User: The target, pilus assembly protein PilZ from Pontibacillus marinus: MFSNRTEGFRYQFGNPLPCHFQIKKVDGELIDSSEGPASIQDISPSGMRFNSELFIPETEQKDIQLSIRFTLNEYEYKFFGSIVWKKEYEHTCDYGIQLDIGQEEEEELIEQLKVYSKRLLKENNK

The starting nanobody: QVQLVESGGGLVQVGGSLRLSCVVSGSVSRLNRIGWYRQAPGKRREMVADITRSDTISYAGSVKGRFTISRDNAKKTSYLQMNNVKPEDTGVYYCRLAYFDEYWGQGTQVTVSS

Where does it sit?

Reply: It covers target strands around G47, V84, W85 and Q98, loops including R5 to R10 and D100 to G102, and a helical stretch bearing Q103, E105 and E106. Numbering is sequential along each chain. All structures and binding effects here are computed, and none is measured.

User: Is D101H an upgrade on the starting design, our reference for now?

Reply: No, it is predicted to be a large downgrade. Binder D101, in CDR3, forms a salt bridge with target R10. Histidine removes the negative charge, which may be why the mutant has no reliable pose.

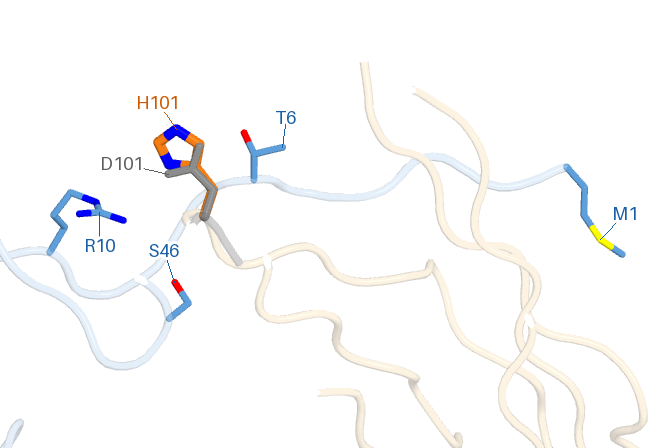
D101H near target T6, R10 and S46, with the old side chain gray, the new one orange and target residues blue. Dashes in these pictures mark polar contacts in a single prediction; the text goes by what most predictions agree on, which may be fewer bonds.

User: E102Y: good idea or bad idea for binding?

Reply: Bad idea; predicted binding drops sharply. Binder E102, also in CDR3, rests against target T6. A bulky ring may not fit there, but the mutant's placement is too uncertain to tell.

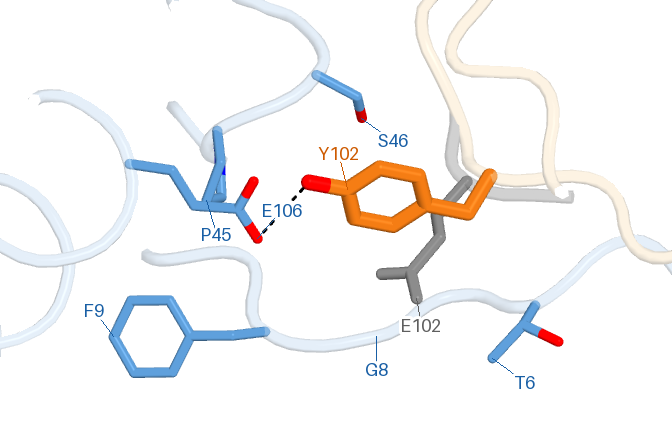
E102Y beside target T6, G8 and F9.

User: Does the N32I mutant bind more or less avidly than the reference?

Reply: Far less avidly, by prediction. Binder N32, in CDR1, lies against target Q98 and hydrogen-bonds to it. Isoleucine's side chain cannot make that bond, a plausible reason why no convincing complex emerges.

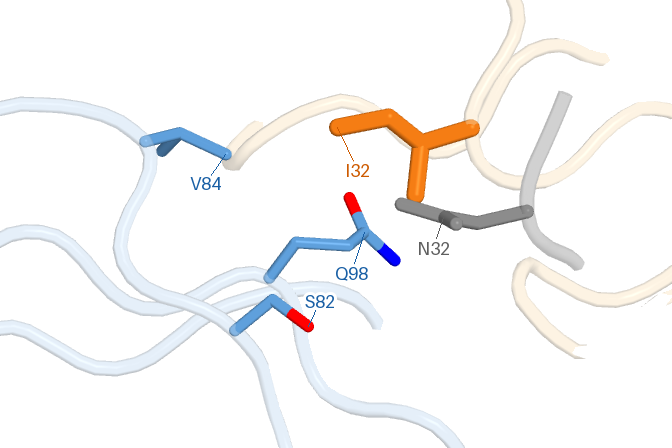
N32I with target S82, V84 and Q98.

User: Quick question: does T56R improve binding?

Reply: Yes, predicted binding goes up, and this mutant becomes the reference. Binder T56, in CDR2, has no lasting contact with the target. Arginine reaches far enough to hydrogen-bond to the backbone of target D100 and form a salt bridge with E105, so its length and charge appear to suit this acidic patch. Binder R30 also comes to lie against target D63.

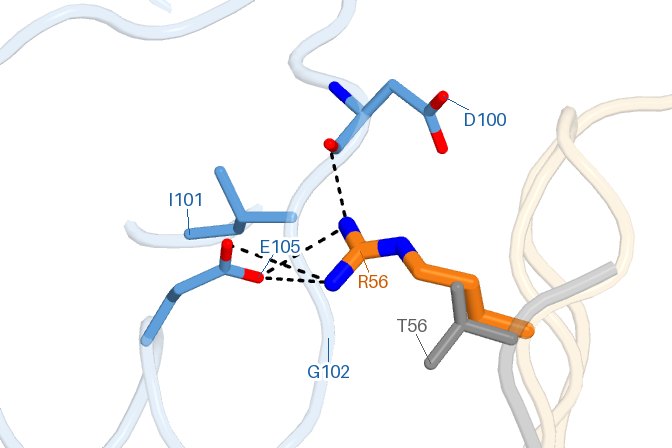
T56R alongside target D100 and E105.

User: Does the nanobody bind better with S58R?

Reply: No, it is expected to bind much worse. Binder S58, in CDR2, only grazes target Q103, and with arginine there is no dependable pose. Acidic target residues nearby are evidently not enough; a large side chain may simply lack room.

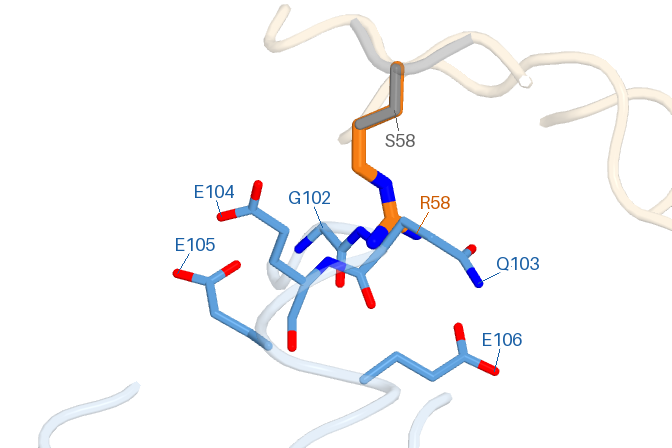
S58R, overlaid on the earlier design's pose, near target Q103, E105 and E106.

User: Is R53L+D101H an upgrade?

Reply: Yes, a predicted upgrade, and both mutations enter the reference. In CDR2, leucine gives up the salt bridge from binder R53 to target D63 and the hydrogen bond to S82, but keeps the packing and backbone hydrogen bond with D100. Binder H101 trades the bridge to target R10 for hydrogen bonds to R5 and E7, and leans on R5. Binder R56 adds a salt bridge with target D100.

D101H alone fares badly in the starting design, so its effect seems to depend on context. Neither mutation can take the credit by itself.

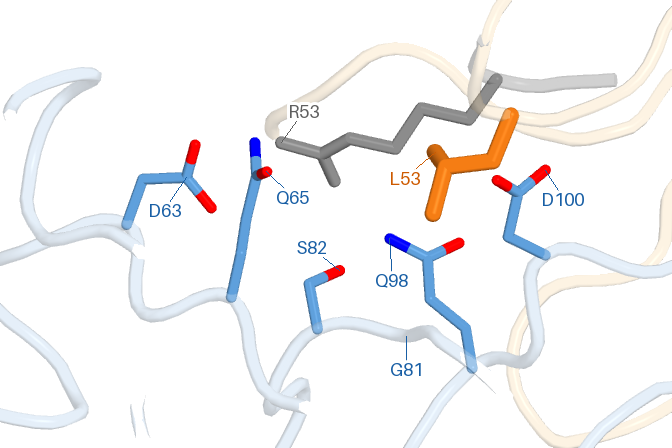
R53L with target D63, S82 and D100.

User: Y99A+F100L: good idea or bad idea?

Reply: Bad idea; modelled binding falls steeply. In CDR3, binder F100 nestles among target R10, G47, M48, R49, V84, W85 and G96. Leucine retains only V84 from that packing, though its backbone bonds to R10 and Q98. Binder A99 gains a backbone hydrogen bond to target S46 but loses the tyrosine's packing on V84 and Q98, and binder A98 comes off target S46. Removing both rings probably leaves this surface poorly covered.

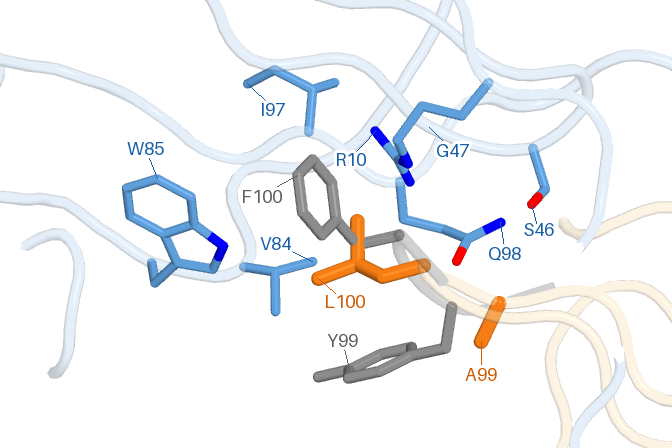
Y99A+F100L among target S46, V84, W85 and Q98.

User: Does R56T+F100Y bind more or less avidly than the reference?

Reply: Much less avidly, in the prediction. Binder Y100 preserves the phenylalanine's contacts, whereas T56 forfeits the arginine's salt bridges to target D100 and E105 and its bond to the D100 backbone. That suggests the reversion is responsible, consistent with the earlier gain from T56R, although this pair does not isolate it.

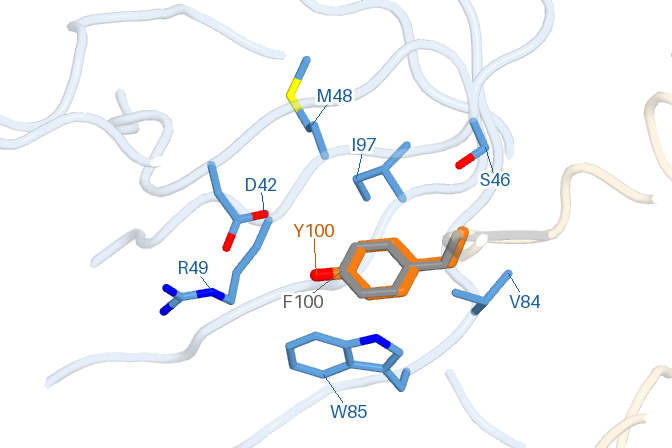
F100Y with target M48, R49, V84 and W85.

User: Does R33H+L53Q make binding any better?

Reply: No, predicted binding is far worse, with no trustworthy pose. Binder R33, in CDR1, lies along target I101 and G102, hydrogen-bonds to the I101 backbone and pairs with E106. Histidine is shorter and mostly neutral, so it probably cannot do the same. Glutamine also changes the binder side chain resting on target D100, so the blame cannot be divided.

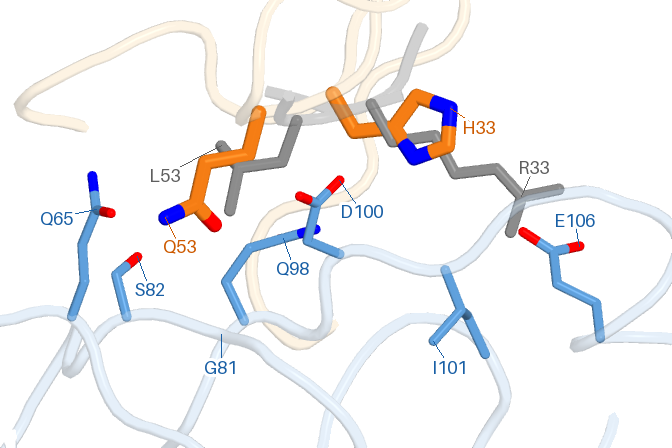
R33H+L53Q near target D100, I101 and E106.

User: Does the nanobody bind better with R33P alone?

Reply: No, much worse by prediction, and it finds no settled position. Proline offers neither the charge for target E106 nor a donor for the I101 backbone, and it may distort CDR1. Here the loss traces to binder position 33 alone.

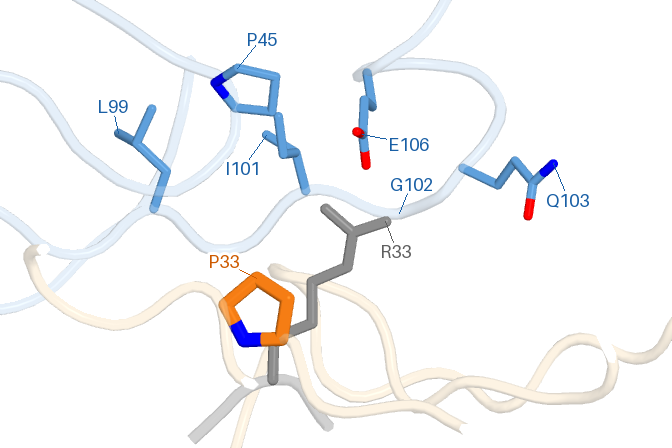
R33P, superposed on the earlier design's pose, by target I101, G102 and E106.

User: Is R33I+L53Q an upgrade?

Reply: No, a major predicted downgrade, with the complex left uncertain. Isoleucine might pack against target I101, but it cannot supply the salt bridge or side-chain hydrogen bond of binder R33. L53Q again accompanies a change at 33, so its own effect remains unknown.

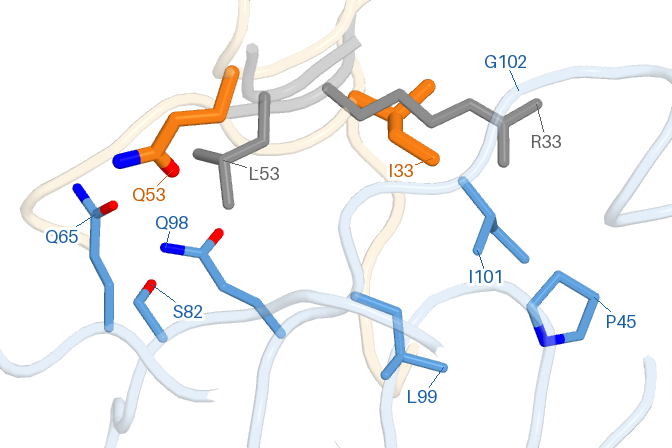
R33I+L53Q, placed on the earlier design's pose, near target Q98, I101 and G102.

User: F100S+E102N: good or bad for binding?

Reply: Bad; expected binding plunges, and no credible pose remains. Serine is much too small to replace the ring of binder F100 against target V84 and W85. Binder E102 hydrogen-bonds to the backbone of target T6 and G8, which asparagine could disturb. The missing ring is a likely cause, but both changes may contribute.

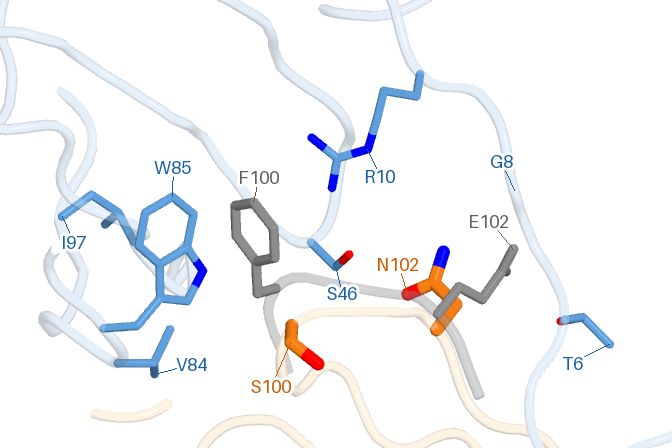
F100S+E102N with target T6, G8, V84 and W85.

User: Is N32H+R56K more or less avid than the reference?

Reply: It is predicted to be far less avid and cannot be placed reliably. Binder N32 only brushes target Q98 in this reference, though histidine could crowd it. Lysine keeps the charge of binder R56 but may not bridge target D100 and E105 as the broader guanidinium group does. The contacts don't settle which matters.

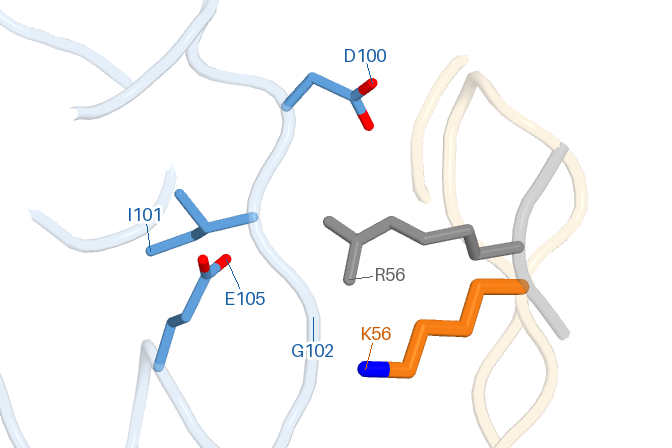
R56K beside target D100 and E105.

User: Does L53M+A98L+F100Y improve binding?

Reply: Yes, predicted binding rises, and all three mutations join the reference. Binder M53 keeps the contacts with target D100 and also reaches Q98. In CDR3, binder L98 extends alanine's packing from target S46 to P45, and its backbone bonds to Q98. Binder Y100 stays on target G47, V84, W85 and G96, adding I97 and a backbone bond to Q98 while giving up packing on R10, M48 and R49.

Elsewhere, binder R30, T52 and Y99 lose their contacts with target D63, D100 and V84, respectively. A closer fit around target Q98 may outweigh that, but no single mutation is shown to be responsible.

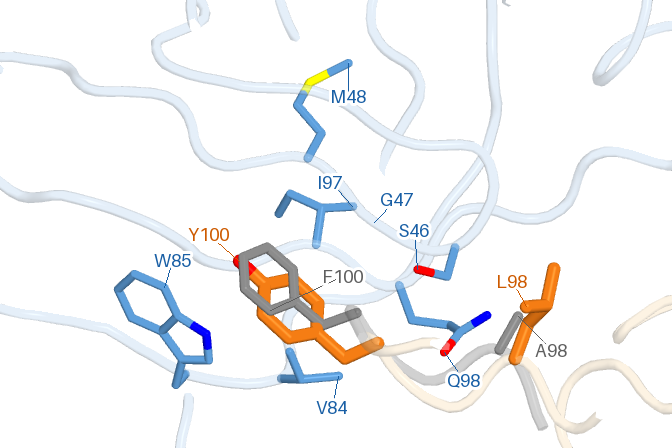
A98L+F100Y among target S46, V84, W85 and Q98.

User: Does the nanobody bind better with S58Y?

Reply: No, computed binding is much worse. Where serine scarcely meets target Q103, tyrosine presses on both G102 and Q103. Yet binder R33 and Y37 lose their hydrogen bonds to Q103, and binder M47 loses its packing there. The ring seems to displace better contacts. Together with S58R, this suggests that position 58 should stay small.

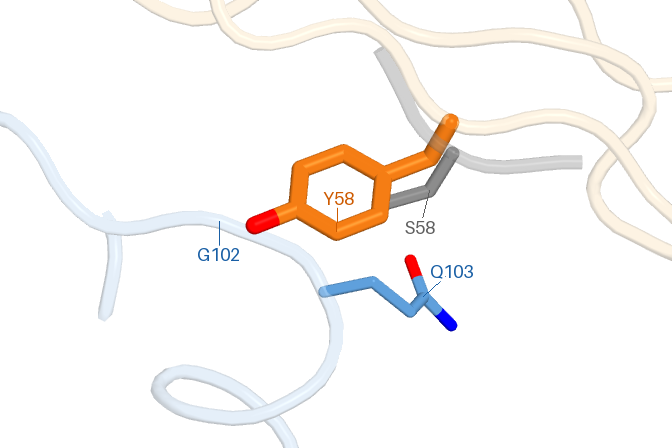
S58Y against target G102 and Q103.

User: Is R33E+Y99V an upgrade?

Reply: No, a steep predicted downgrade, without a well-defined pose. Glutamate reverses the charge of binder R33, probably repelling target E106, and cannot donate the arginine's hydrogen bonds to I101 and Q103. Binder Y99 hardly reaches target Q98 now, though valine could still alter the shape of CDR3.

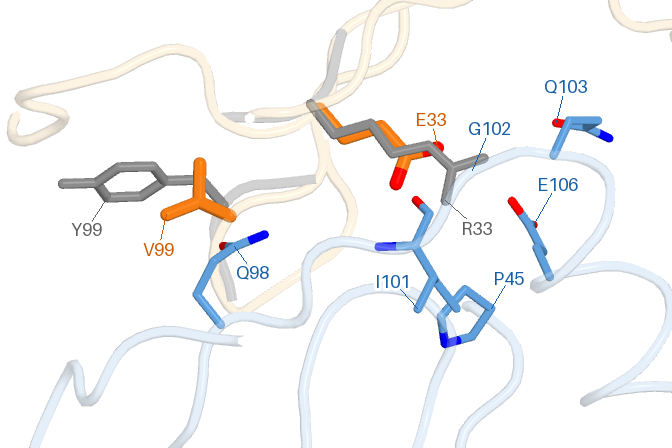
R33E+Y99V, laid over the earlier design's pose, near target Q98, Q103 and E106.

User: N32H+R56F+H101Y: good idea or bad idea?

Reply: Bad idea; predicted binding drops heavily, and the placement becomes unreliable. Phenylalanine cannot form the salt bridge from binder R56 to target E105. The other mutations put at risk the hydrogen bonds from binder N32 to target Q98 and from binder H101 to target R5. Any of these could account for the loss.

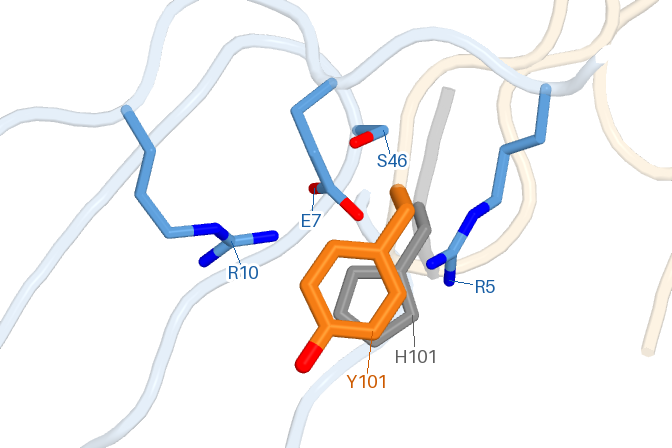
H101Y with target R5, E7 and R10.

User: Does R96N+H101P bind more or less avidly?

Reply: Far less avidly, as modelled, with no firm pose. Neutral asparagine cannot replace the salt bridge between binder R96, at the base of CDR3, and target E106. Proline removes the histidine that bonds to target R5 and may also bend the loop. Their effects cannot be separated.

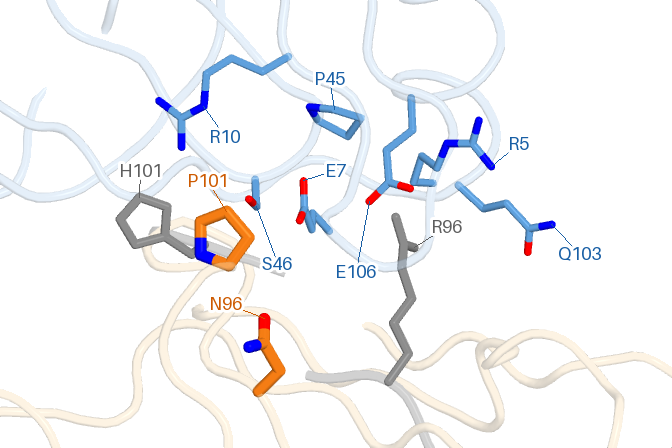
R96N+H101P near target R5 and E106.

User: Does R33K+Y100F+Y103F make it bind better?

Reply: No, predicted binding is much worse, and no clear complex forms. Lysine keeps the charge but may miss the hydrogen bonds from binder R33 to target I101 and Q103. Binder Y100 and Y103, the latter resting on target N4 and R5, each lose only a hydroxyl. Phenylalanine serves at 100 in earlier references, so R33K is a reasonable suspect, though an unproven one.

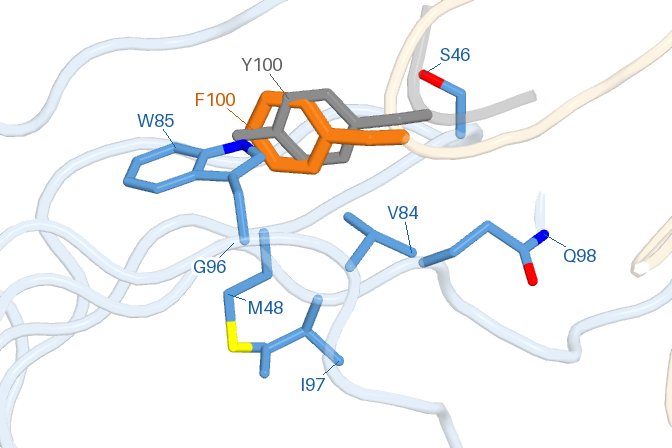
Y100F among target V84, W85 and I97.

User: Which design is best overall, and what does this target want?

Reply: The best carries R53M+T56R+A98L+F100Y+D101H relative to the start. It is predicted to bind far better, with a confidently modelled interface.

Its sequence: QVQLVESGGGLVQVGGSLRLSCVVSGSVSRLNRIGWYRQAPGKRREMVADITMSDRISYAGSVKGRFTISRDNAKKTSYLQMNNVKPEDTGVYYCRLLYYHEYWGQGTQVTVSS

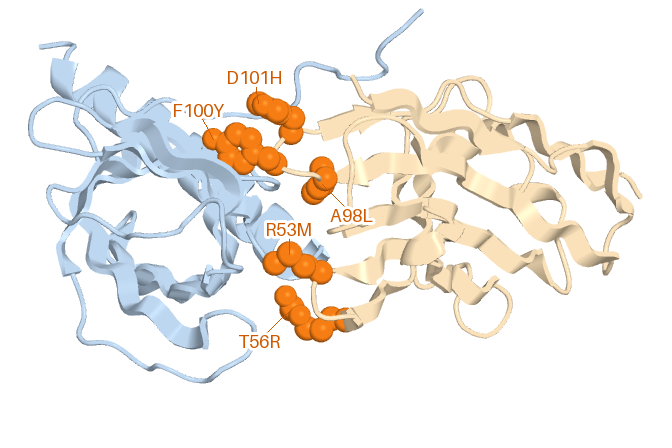
The whole final complex, with the target pale blue, the binder pale orange and side chains that differ from the start as orange spheres.

The predictions favor an aromatic ring at binder position 100, covering target G47, V84, W85 and G96, with backbone hydrogen bonds to R10 and S46. They also favor arginines facing the target's acidic side: binder R33 and R96 for E106, and R56 for D100 and E105. Every mutant that replaces one of these arginines fares much worse, even with lysine, although most carry other changes too.

Around target Q98, they favor hydrogen-bonding N32 on the binder and, as part of a combination, hydrophobic M53 and L98. Binder H101 suits target R5, but helps only in company with other mutations, if at all. They disfavor bulk at binder 58, where target Q103 already meets binder R33, Y37 and M47, as well as tyrosine at 102 and mutants that strip the ring from 100.